# Editing an antibody Fv against an EthD domain protein

## The starting design

The target is an EthD domain-containing protein from Pseudomonadota, and the binder is an antibody Fv. All structures here are predicted, and all binding outcomes are computed from them rather than measured.

Target: MSASLVILATRPPEWSREQFTTWWRSEHADYAKKLPGLAAYRHGEVTFDYDHPEGPAWDGHAVLTFASREVLDAALRSPEWAAAVAHVGKMKGKRIALITDEVDLLARTTR

Starting design: VH: QVQLVQSGAEVKKPGSSVKVSCKASGYTFTKYLMHWVRQAPGQGLEWMGWIYPKDDNDQYNEKFKGRVTITADKSTSTAYMELSSLRSEDTAVYYCARIDSEPSYWGQGTTVTVSS VL: DIQMTQSPSSLSASVGDRVTITCKASQNIRDFLAWYQQKPGKAPKSLISSASKLQSGVPSRFSGSGSGTDFTLTISSLQPEDFATYFCQQMLDGITTFGQGTKVEIK

Folding the sequences together gives this model.
Amino acid sequence: MSASLVILATRPPEWSREQFTTWWRSEHADYAKKLPGLAAYRHGEVTFDYDHPEGPAWDGHAVLTFASREVLDAALRSPEWAAAVAHVGKMKGKRIALITDEVDLLARTTR
Amino acid sequence: QVQLVQSGAEVKKPGSSVKVSCKASGYTFTKYLMHWVRQAPGQGLEWMGWIYPKDDNDQYNEKFKGRVTITADKSTSTAYMELSSLRSEDTAVYYCARIDSEPSYWGQGTTVTVSS
Amino acid sequence: DIQMTQSPSSLSASVGDRVTITCKASQNIRDFLAWYQQKPGKAPKSLISSASKLQSGVPSRFSGSGSGTDFTLTISSLQPEDFATYFCQQMLDGITTFGQGTKVEIK
Repeated sequence: MSASLVILATRPPEWSREQFTTWWRSEHADYAKKLPGLAAYRHGEVTFDYDHPEGPAWDGHAVLTFASREVLDAALRSPEWAAAVAHVGKMKGKRIALITDEVDLLARTTR
Repeated sequence: QVQLVQSGAEVKKPGSSVKVSCKASGYTFTKYLMHWVRQAPGQGLEWMGWIYPKDDNDQYNEKFKGRVTITADKSTSTAYMELSSLRSEDTAVYYCARIDSEPSYWGQGTTVTVSS
Repeated sequence: DIQMTQSPSSLSASVGDRVTITCKASQNIRDFLAWYQQKPGKAPKSLISSASKLQSGVPSRFSGSGSGTDFTLTISSLQPEDFATYFCQQMLDGITTFGQGTKVEIK
């Protein structure tokens, strides 16, 4: 039973979308990659917002997956998490971070 | 055996600065945050900020931002807290602490007295 | 900032009493709460982490409960060495806030 952090983020007003994407994929990702117990880490760039077609409310998302809720909770207590949160806070955009329990509805494990 | 050993007591005049050291031993210095927490006489604990020695990232309590600088020297496994523009209300015991772990570890405390 | 409010600020109790101290967070902090004991002239000592996890070497008469915003430290049968000041602490997202403390005094 895996657990994930699901994050939505926006750039600060003075940044272009390209500046955000570069920062998000490289500089900030280097902090997030260090989280203990991280099993998978994916980014997405928002290309269209069904609720805000003239301008997306969010610039990107991230999904950080852990083998269990216990492993995720340990990561949230780590200095790596504190450092990542401080790093994104200095960017001065907006962030939502959600804790989820995940079930892969298309995959089955053979026992 | 984790130990955090702080520098000795200081008596300072208003307007000056103080720099308190915290030497860590018994663990990998770069793997944990080092927090600074103070306690004025008869008062509660007040978090000042932390340093992450691995990459020198930091976070400060907004109350102290602009007056406090927290640093780390990886070669000596020593953290420092410098507080500038001292006032009488900065009279307190200052602790370094590793509190993002189980168990927590605290230095013995450094008394800073600010008086004219 | 997440505010931590302890109740009561002080209490008087006798050896053998059951003592209950509460801590309220201004927002949901899940179980990211610790309890500390502090005696005069000494650094705080960790008692409870993750709201309810008793630390090694801490007597079983201490227990913690709660999640979200409301937390409780209980001493089931107060001993002479338990007269001290107790603090709660939250550490959500690497920023920490302490409660103002609860002084437990001999009656």

The prefixes H: and L: mark the binder's heavy and light chains, and unprefixed residues belong to the target. Numbering runs sequentially along each chain.

The Fv sits on a mostly helical surface. H:Leu33, H:Trp50 and H:Tyr52 cover Pro79, Ala82, Ala83 and Ala86, while H:Asn57 and H:Asp58 make polar contacts with Lys90. In CDR-L1, L:Arg30 pairs with Asp73 despite the like charge of nearby Arg69, L:Asp31 pairs with Arg77, and L:Phe32 rests on Leu76 and Arg77.

Each mutant is built on and compared with the baseline, the best design so far.

## H:p.Lys31Arg/H:p.Tyr52Gln/H:p.Asp58Glu

The thing to know about this mutant is that it is predicted to weaken the interaction greatly. No reliable pose emerges, so only the old contacts can guide us. H:Lys31 merely grazes Pro79, but H:Tyr52 covers Pro79 and Ala83 and hydrogen-bonds to Glu80, and H:Asp58 forms a salt bridge with Lys90. Glutamine lacks the ring and glutamate holds its charge farther out; either might contribute.

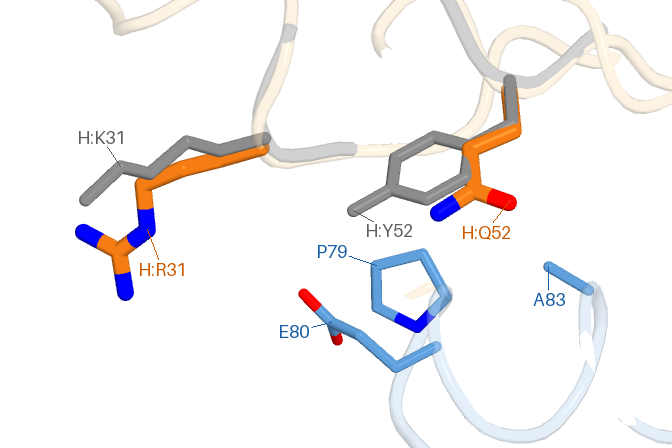
H:p.Lys31Arg/H:p.Tyr52Gln overlaid on the baseline pose near Pro79, Glu80 and Ala83, with old side chains gray, new ones orange and target residues blue. Throughout, dashed lines are the polar contacts of just the one model drawn; only those that persist from model to model count as bonds in the text.

## H:p.Lys54Glu/H:p.Asn57Thr

With these CDR-H2 edits, the binder is predicted to bind more avidly than the baseline. H:Asn57 hydrogen-bonds to Lys90 and the Ala83 backbone; threonine instead bonds to Tyr31 and packs against Tyr31 and Ala83. H:Lys54 brushes Lys34 and Glu80, whereas glutamate makes no lasting contact. Removing a positive charge near Lys34 may help, since H:Asp55 now pairs with that lysine. Both edits enter the baseline.

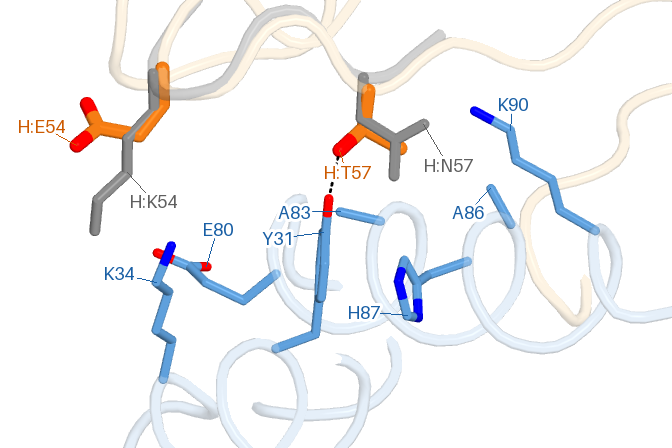
H:p.Lys54Glu/H:p.Asn57Thr with Tyr31, Lys34, Ala83 and Lys90.

## H:p.Lys31Trp/H:p.Asp55Val/L:p.Asp31Glu

Once these edits are in place, the binder is expected to bind far more loosely, and its pose is uncertain. Valine cannot replace the salt bridge from H:Asp55 to Lys34. Glutamate keeps the charge of L:Asp31 but may overreach Arg77, and tryptophan adds bulk beside Pro79. The baseline stays.

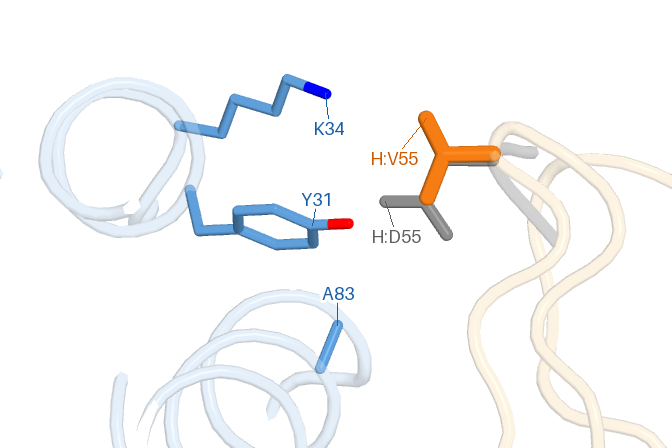
H:p.Asp55Val overlaid on the baseline pose near Tyr31, Lys34 and Ala83.

## H:p.Asp55Asn/L:p.Arg30Gly/L:p.Asp31Ser

Taken as a set, these edits appear in the prediction to disfavor binding strongly. They remove the charges that pair with Lys34, Asp73 and Arg77, and glycine also gives up the packing of L:Arg30 on Ile99. With no dependable pose to inspect, lost charge complementarity is a plausible inference.

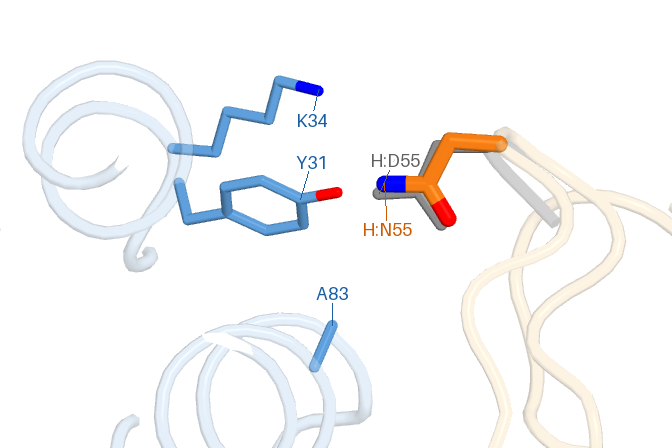
H:p.Asp55Asn overlaid on the baseline pose near Tyr31, Lys34 and Ala83.

## H:p.Leu33Ile/H:p.Thr57Val/L:p.Asp31Ser

Were the binder to take on these edits, the predicted result would be a large loss of binding. No convincing complex forms. Isoleucine reshapes the side chain touching Pro79, valine lacks the hydroxyl that H:Thr57 offers Tyr31, and serine cannot form a salt bridge with Arg77. Replacing L:Asp31 is common to this loss and the previous two, which makes it a suspect.

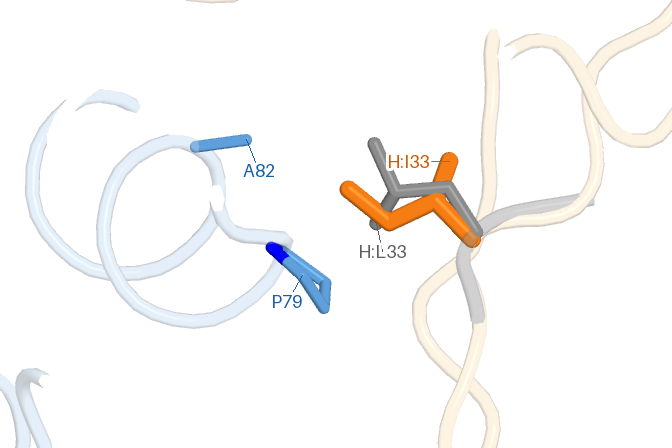
H:p.Leu33Ile overlaid on the baseline pose beside Pro79 and Ala82.

## H:p.Tyr52Asn/H:p.Ser101His/L:p.Gly94Leu

The point to remember about this trio is that it strengthens the predicted interaction. In CDR-L3, L:Gly94 hardly reaches Ala82, whereas leucine lies across Ala82, Val85 and Ala86, a nonpolar patch suited to an aliphatic side chain. In CDR-H3, histidine packs against Arg77 where serine has no regular partner. H:Asn52 only skims Tyr31 and Ala83, so the tyrosine's contacts are dispensable in this combination.

The pose also shifts. H:Lys31 and H:Tyr32 take over Pro79 from H:Leu33, H:Trp50 leaves Ala82, and H:Asp55 replaces H:Thr57 as the hydrogen-bond partner of Tyr31. The added packing probably helps, though no edit can be credited alone. All three join the baseline.

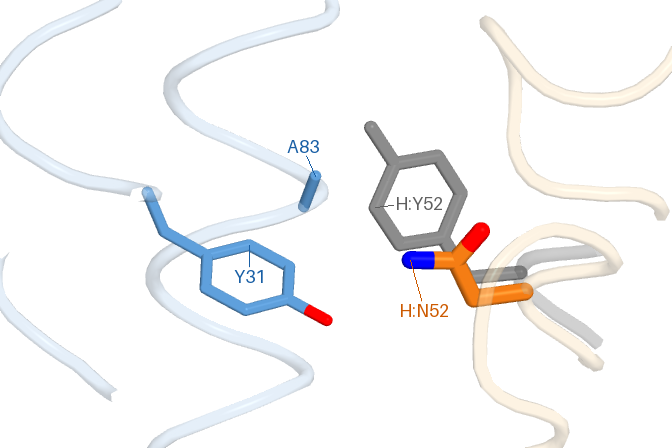
H:p.Tyr52Asn near Tyr31 and Ala83, with the previous binder overlaid on the new pose.

## H:p.Lys31Asn/H:p.His101Tyr/L:p.Arg30Ile

This mutant is expected to bind far less avidly than the baseline, and it cannot be placed reliably. Isoleucine forfeits the salt bridge from L:Arg30 to Asp73. Asparagine offers Pro79 less nonpolar surface than H:Lys31 does, and tyrosine may be too large for the histidine's place against Arg77.

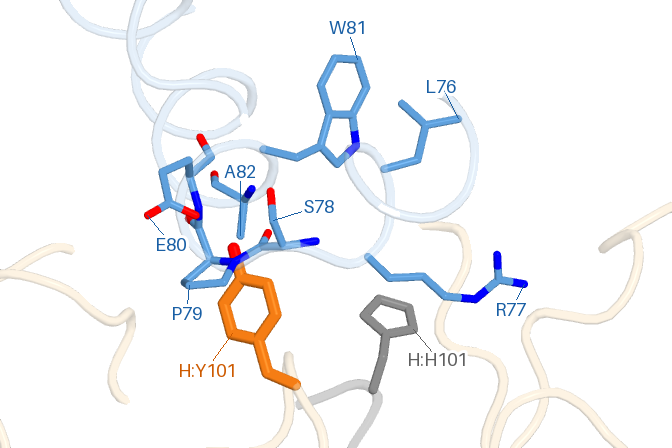
H:p.His101Tyr overlaid on the baseline pose beside the stretch from Leu76 to Ala82.

## L:p.Arg30Gly/L:p.Leu94Phe

Once this pair is introduced, modelled binding becomes much looser and the pose doubtful. Glycine removes the repulsion with Arg69, but also the attraction to Asp73. Phenylalanine remains hydrophobic, yet its rigid ring may fit Ala82, Val85 and Ala86 less well than leucine.

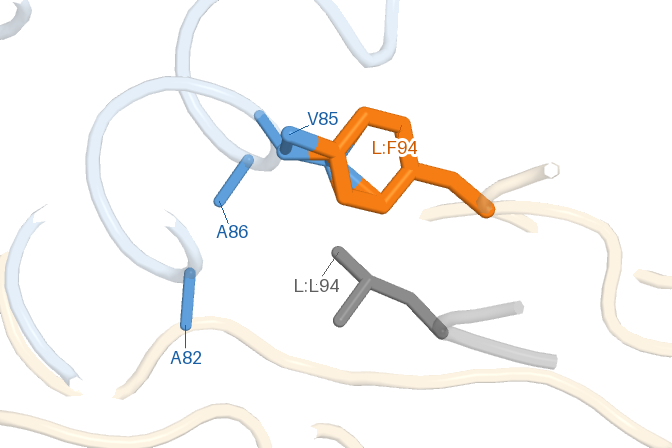
L:p.Leu94Phe with Ala82, Val85 and Ala86.

## H:p.Tyr32Asp/H:p.Thr57Val/L:p.Leu94Ala

Taken together, these edits appear to disfavor computed binding heavily, leaving no trustworthy pose. Aspartate puts a charge where H:Tyr32 lies against Pro79, and alanine is probably too short to span the patch under L:Leu94. Valine is a milder change, matching the shape of H:Thr57, which now rests on Lys90.

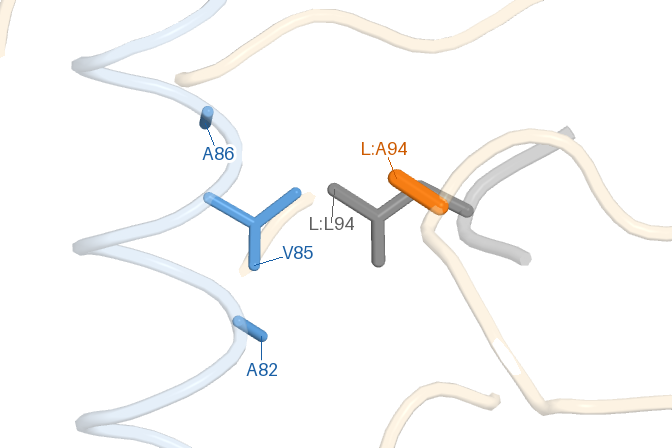
L:p.Leu94Ala with Ala82, Val85 and Ala86.

## L:p.Met91Leu/L:p.Leu92Phe

Were the binder to acquire these CDR-L3 edits, a large loss of binding would be expected. Neither position touches the target consistently, before or after. The pose moves and L:Phe32 loses Leu76, which suggests an indirect effect, but the contacts do not explain the size of the drop.

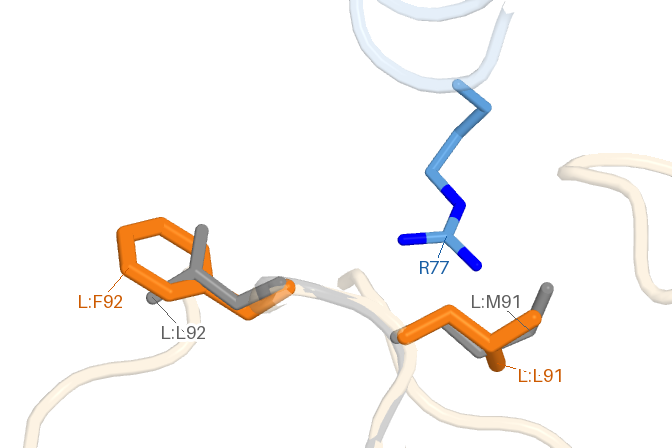
L:p.Met91Leu/L:p.Leu92Phe near Arg77, with the baseline binder overlaid on the new pose.

## H:p.Tyr32Gln/H:p.Asp55Asn/L:p.Phe32Leu

What matters about this mutant is that it sharply weakens the predicted interaction. Its placement is unresolved. Two aromatic rings go at once, that of H:Tyr32 on Pro79 and that of L:Phe32 on Leu76 and Arg77, and smaller side chains may cover those surfaces poorly. Asparagine could in principle keep the hydrogen bond to Tyr31.

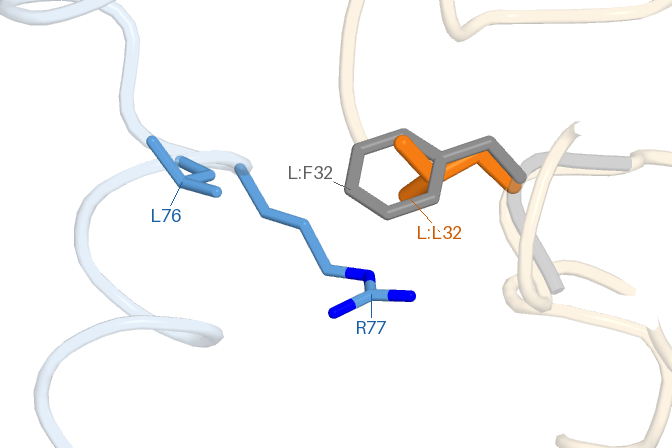
L:p.Phe32Leu overlaid on the baseline pose beside Leu76 and Arg77.

## H:p.Phe29Leu/H:p.Tyr32Asp

With these CDR-H1 edits, the binder should, by prediction, bind much less avidly than the baseline. Again no firm pose appears. Aspartate is a poor substitute for a ring lying on proline, which fits the other losses involving H:Tyr32. H:Phe29 has no stable target contact, but changing it could alter the loop's shape.

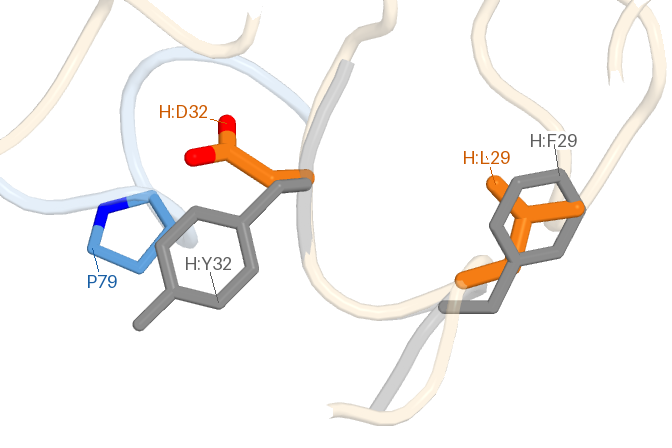
H:p.Phe29Leu/H:p.Tyr32Asp overlaid on the baseline pose near Pro79.

## H:p.Pro103Ala/L:p.Met91Leu

Once these edits are made, the binder is predicted to bind about as before, so the baseline stays. Neither the old nor the new residues hold a target contact. L:Phe32 again loses Leu76, so neither that loss nor L:p.Met91Leu seems sufficient to explain the earlier CDR-L3 drop.

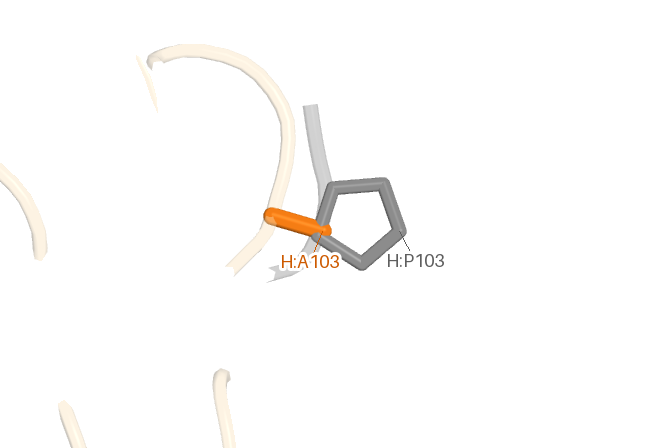
H:p.Pro103Ala, with no target residue close enough to be drawn.

## H:p.Thr57Ile/L:p.Asp31Trp/L:p.Ser50Trp

Considered as a group, these edits appear to disfavor modelled binding strongly, and no credible pose results. Arg77 normally receives a salt bridge from L:Asp31 and a hydrogen bond from L:Ser50 in CDR-L2. Two tryptophans remove those partners and probably crowd the site. The effect of isoleucine beside Lys90 cannot be separated out.

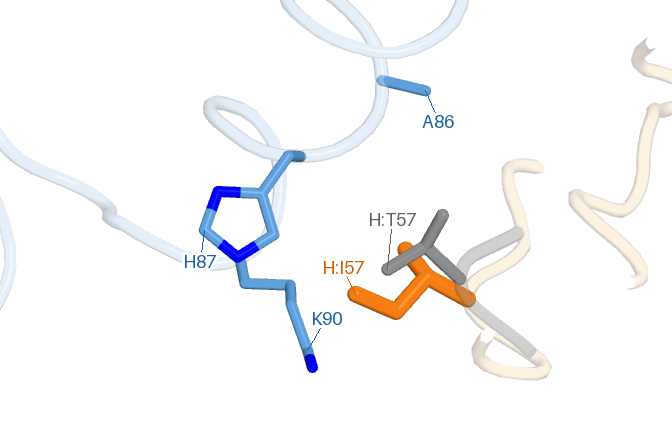
H:p.Thr57Ile overlaid on the baseline pose near Ala86, His87 and Lys90.

## H:p.Trp50Tyr/H:p.Thr57Val/L:p.Leu92Phe

Were the binder to take on this trio, the predicted result would be an improvement in binding. Tyrosine keeps the tryptophan's contact with Ala86. Valine retains the threonine's packing on Lys90 and adds Ala86, plausibly because a methyl suits this spot better than a hydroxyl. L:Phe92, like leucine, has no steady target contact.

H:p.Thr57Val and L:p.Leu92Phe both occur in earlier mutants with large predicted losses, so their effects seem to depend on accompanying edits. All three edits are kept.

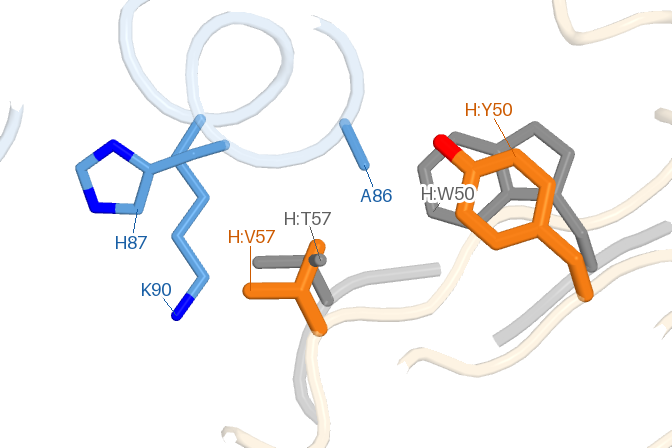
H:p.Trp50Tyr/H:p.Thr57Val with Ala86, His87 and Lys90.

## What the target asks of a binder

The last mutant is the best design overall, with a confidently modelled interface and far better predicted binding than the start. It carries H:p.Trp50Tyr/H:p.Tyr52Asn/H:p.Lys54Glu/H:p.Asn57Val/H:p.Ser101His and L:p.Leu92Phe/L:p.Gly94Leu.

Final design: VH: QVQLVQSGAEVKKPGSSVKVSCKASGYTFTKYLMHWVRQAPGQGLEWMGYINPEDDVDQYNEKFKGRVTITADKSTSTAYMELSSLRSEDTAVYYCARIDHEPSYWGQGTTVTVSS VL: DIQMTQSPSSLSASVGDRVTITCKASQNIRDFLAWYQQKPGKAPKSLISSASKLQSGVPSRFSGSGSGTDFTLTISSLQPEDFATYFCQQMFDLITTFGQGTKVEIK

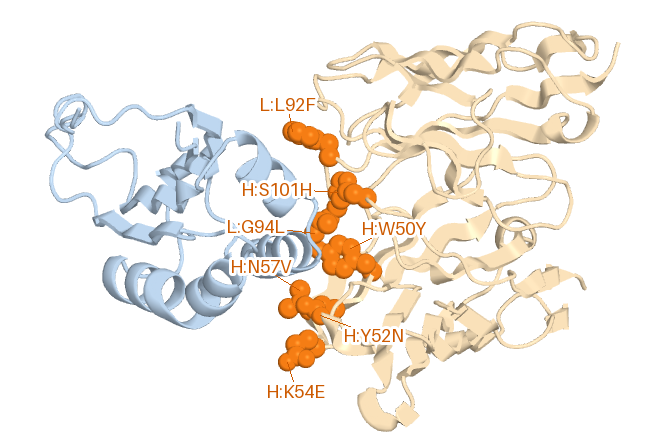
The whole final complex, with the target pale blue, the binder pale orange and side chains that differ from the start as orange spheres.

The predictions favor matched charges at one end of the site. L:Arg30 pairs with Asp73, while Arg77 is surrounded by acidic L:Asp31, the hydroxyl of L:Ser50, and the rings of L:Phe32 and H:His101.

Along the stretch from Pro79 to Lys90, they favor nonpolar packing of moderate size. H:Tyr32 and H:Lys31 cover Pro79, H:Leu33 meets Ala82, and L:Leu94 spans Ala82, Val85 and Ala86. H:Tyr50 and H:Val57 close around Ala86, with the valine also reaching Lys90. Beside them, H:Asp55 supplies a hydrogen bond to Tyr31.

The predictions argue against replacing the CDR-L1 charges or H:Asp55, removing the rings of H:Tyr32 or L:Phe32, crowding Arg77, or exchanging L:Leu94 for a much smaller or bulkier residue. Because every mutant combines edits, these preferences are inferences from groups of changes.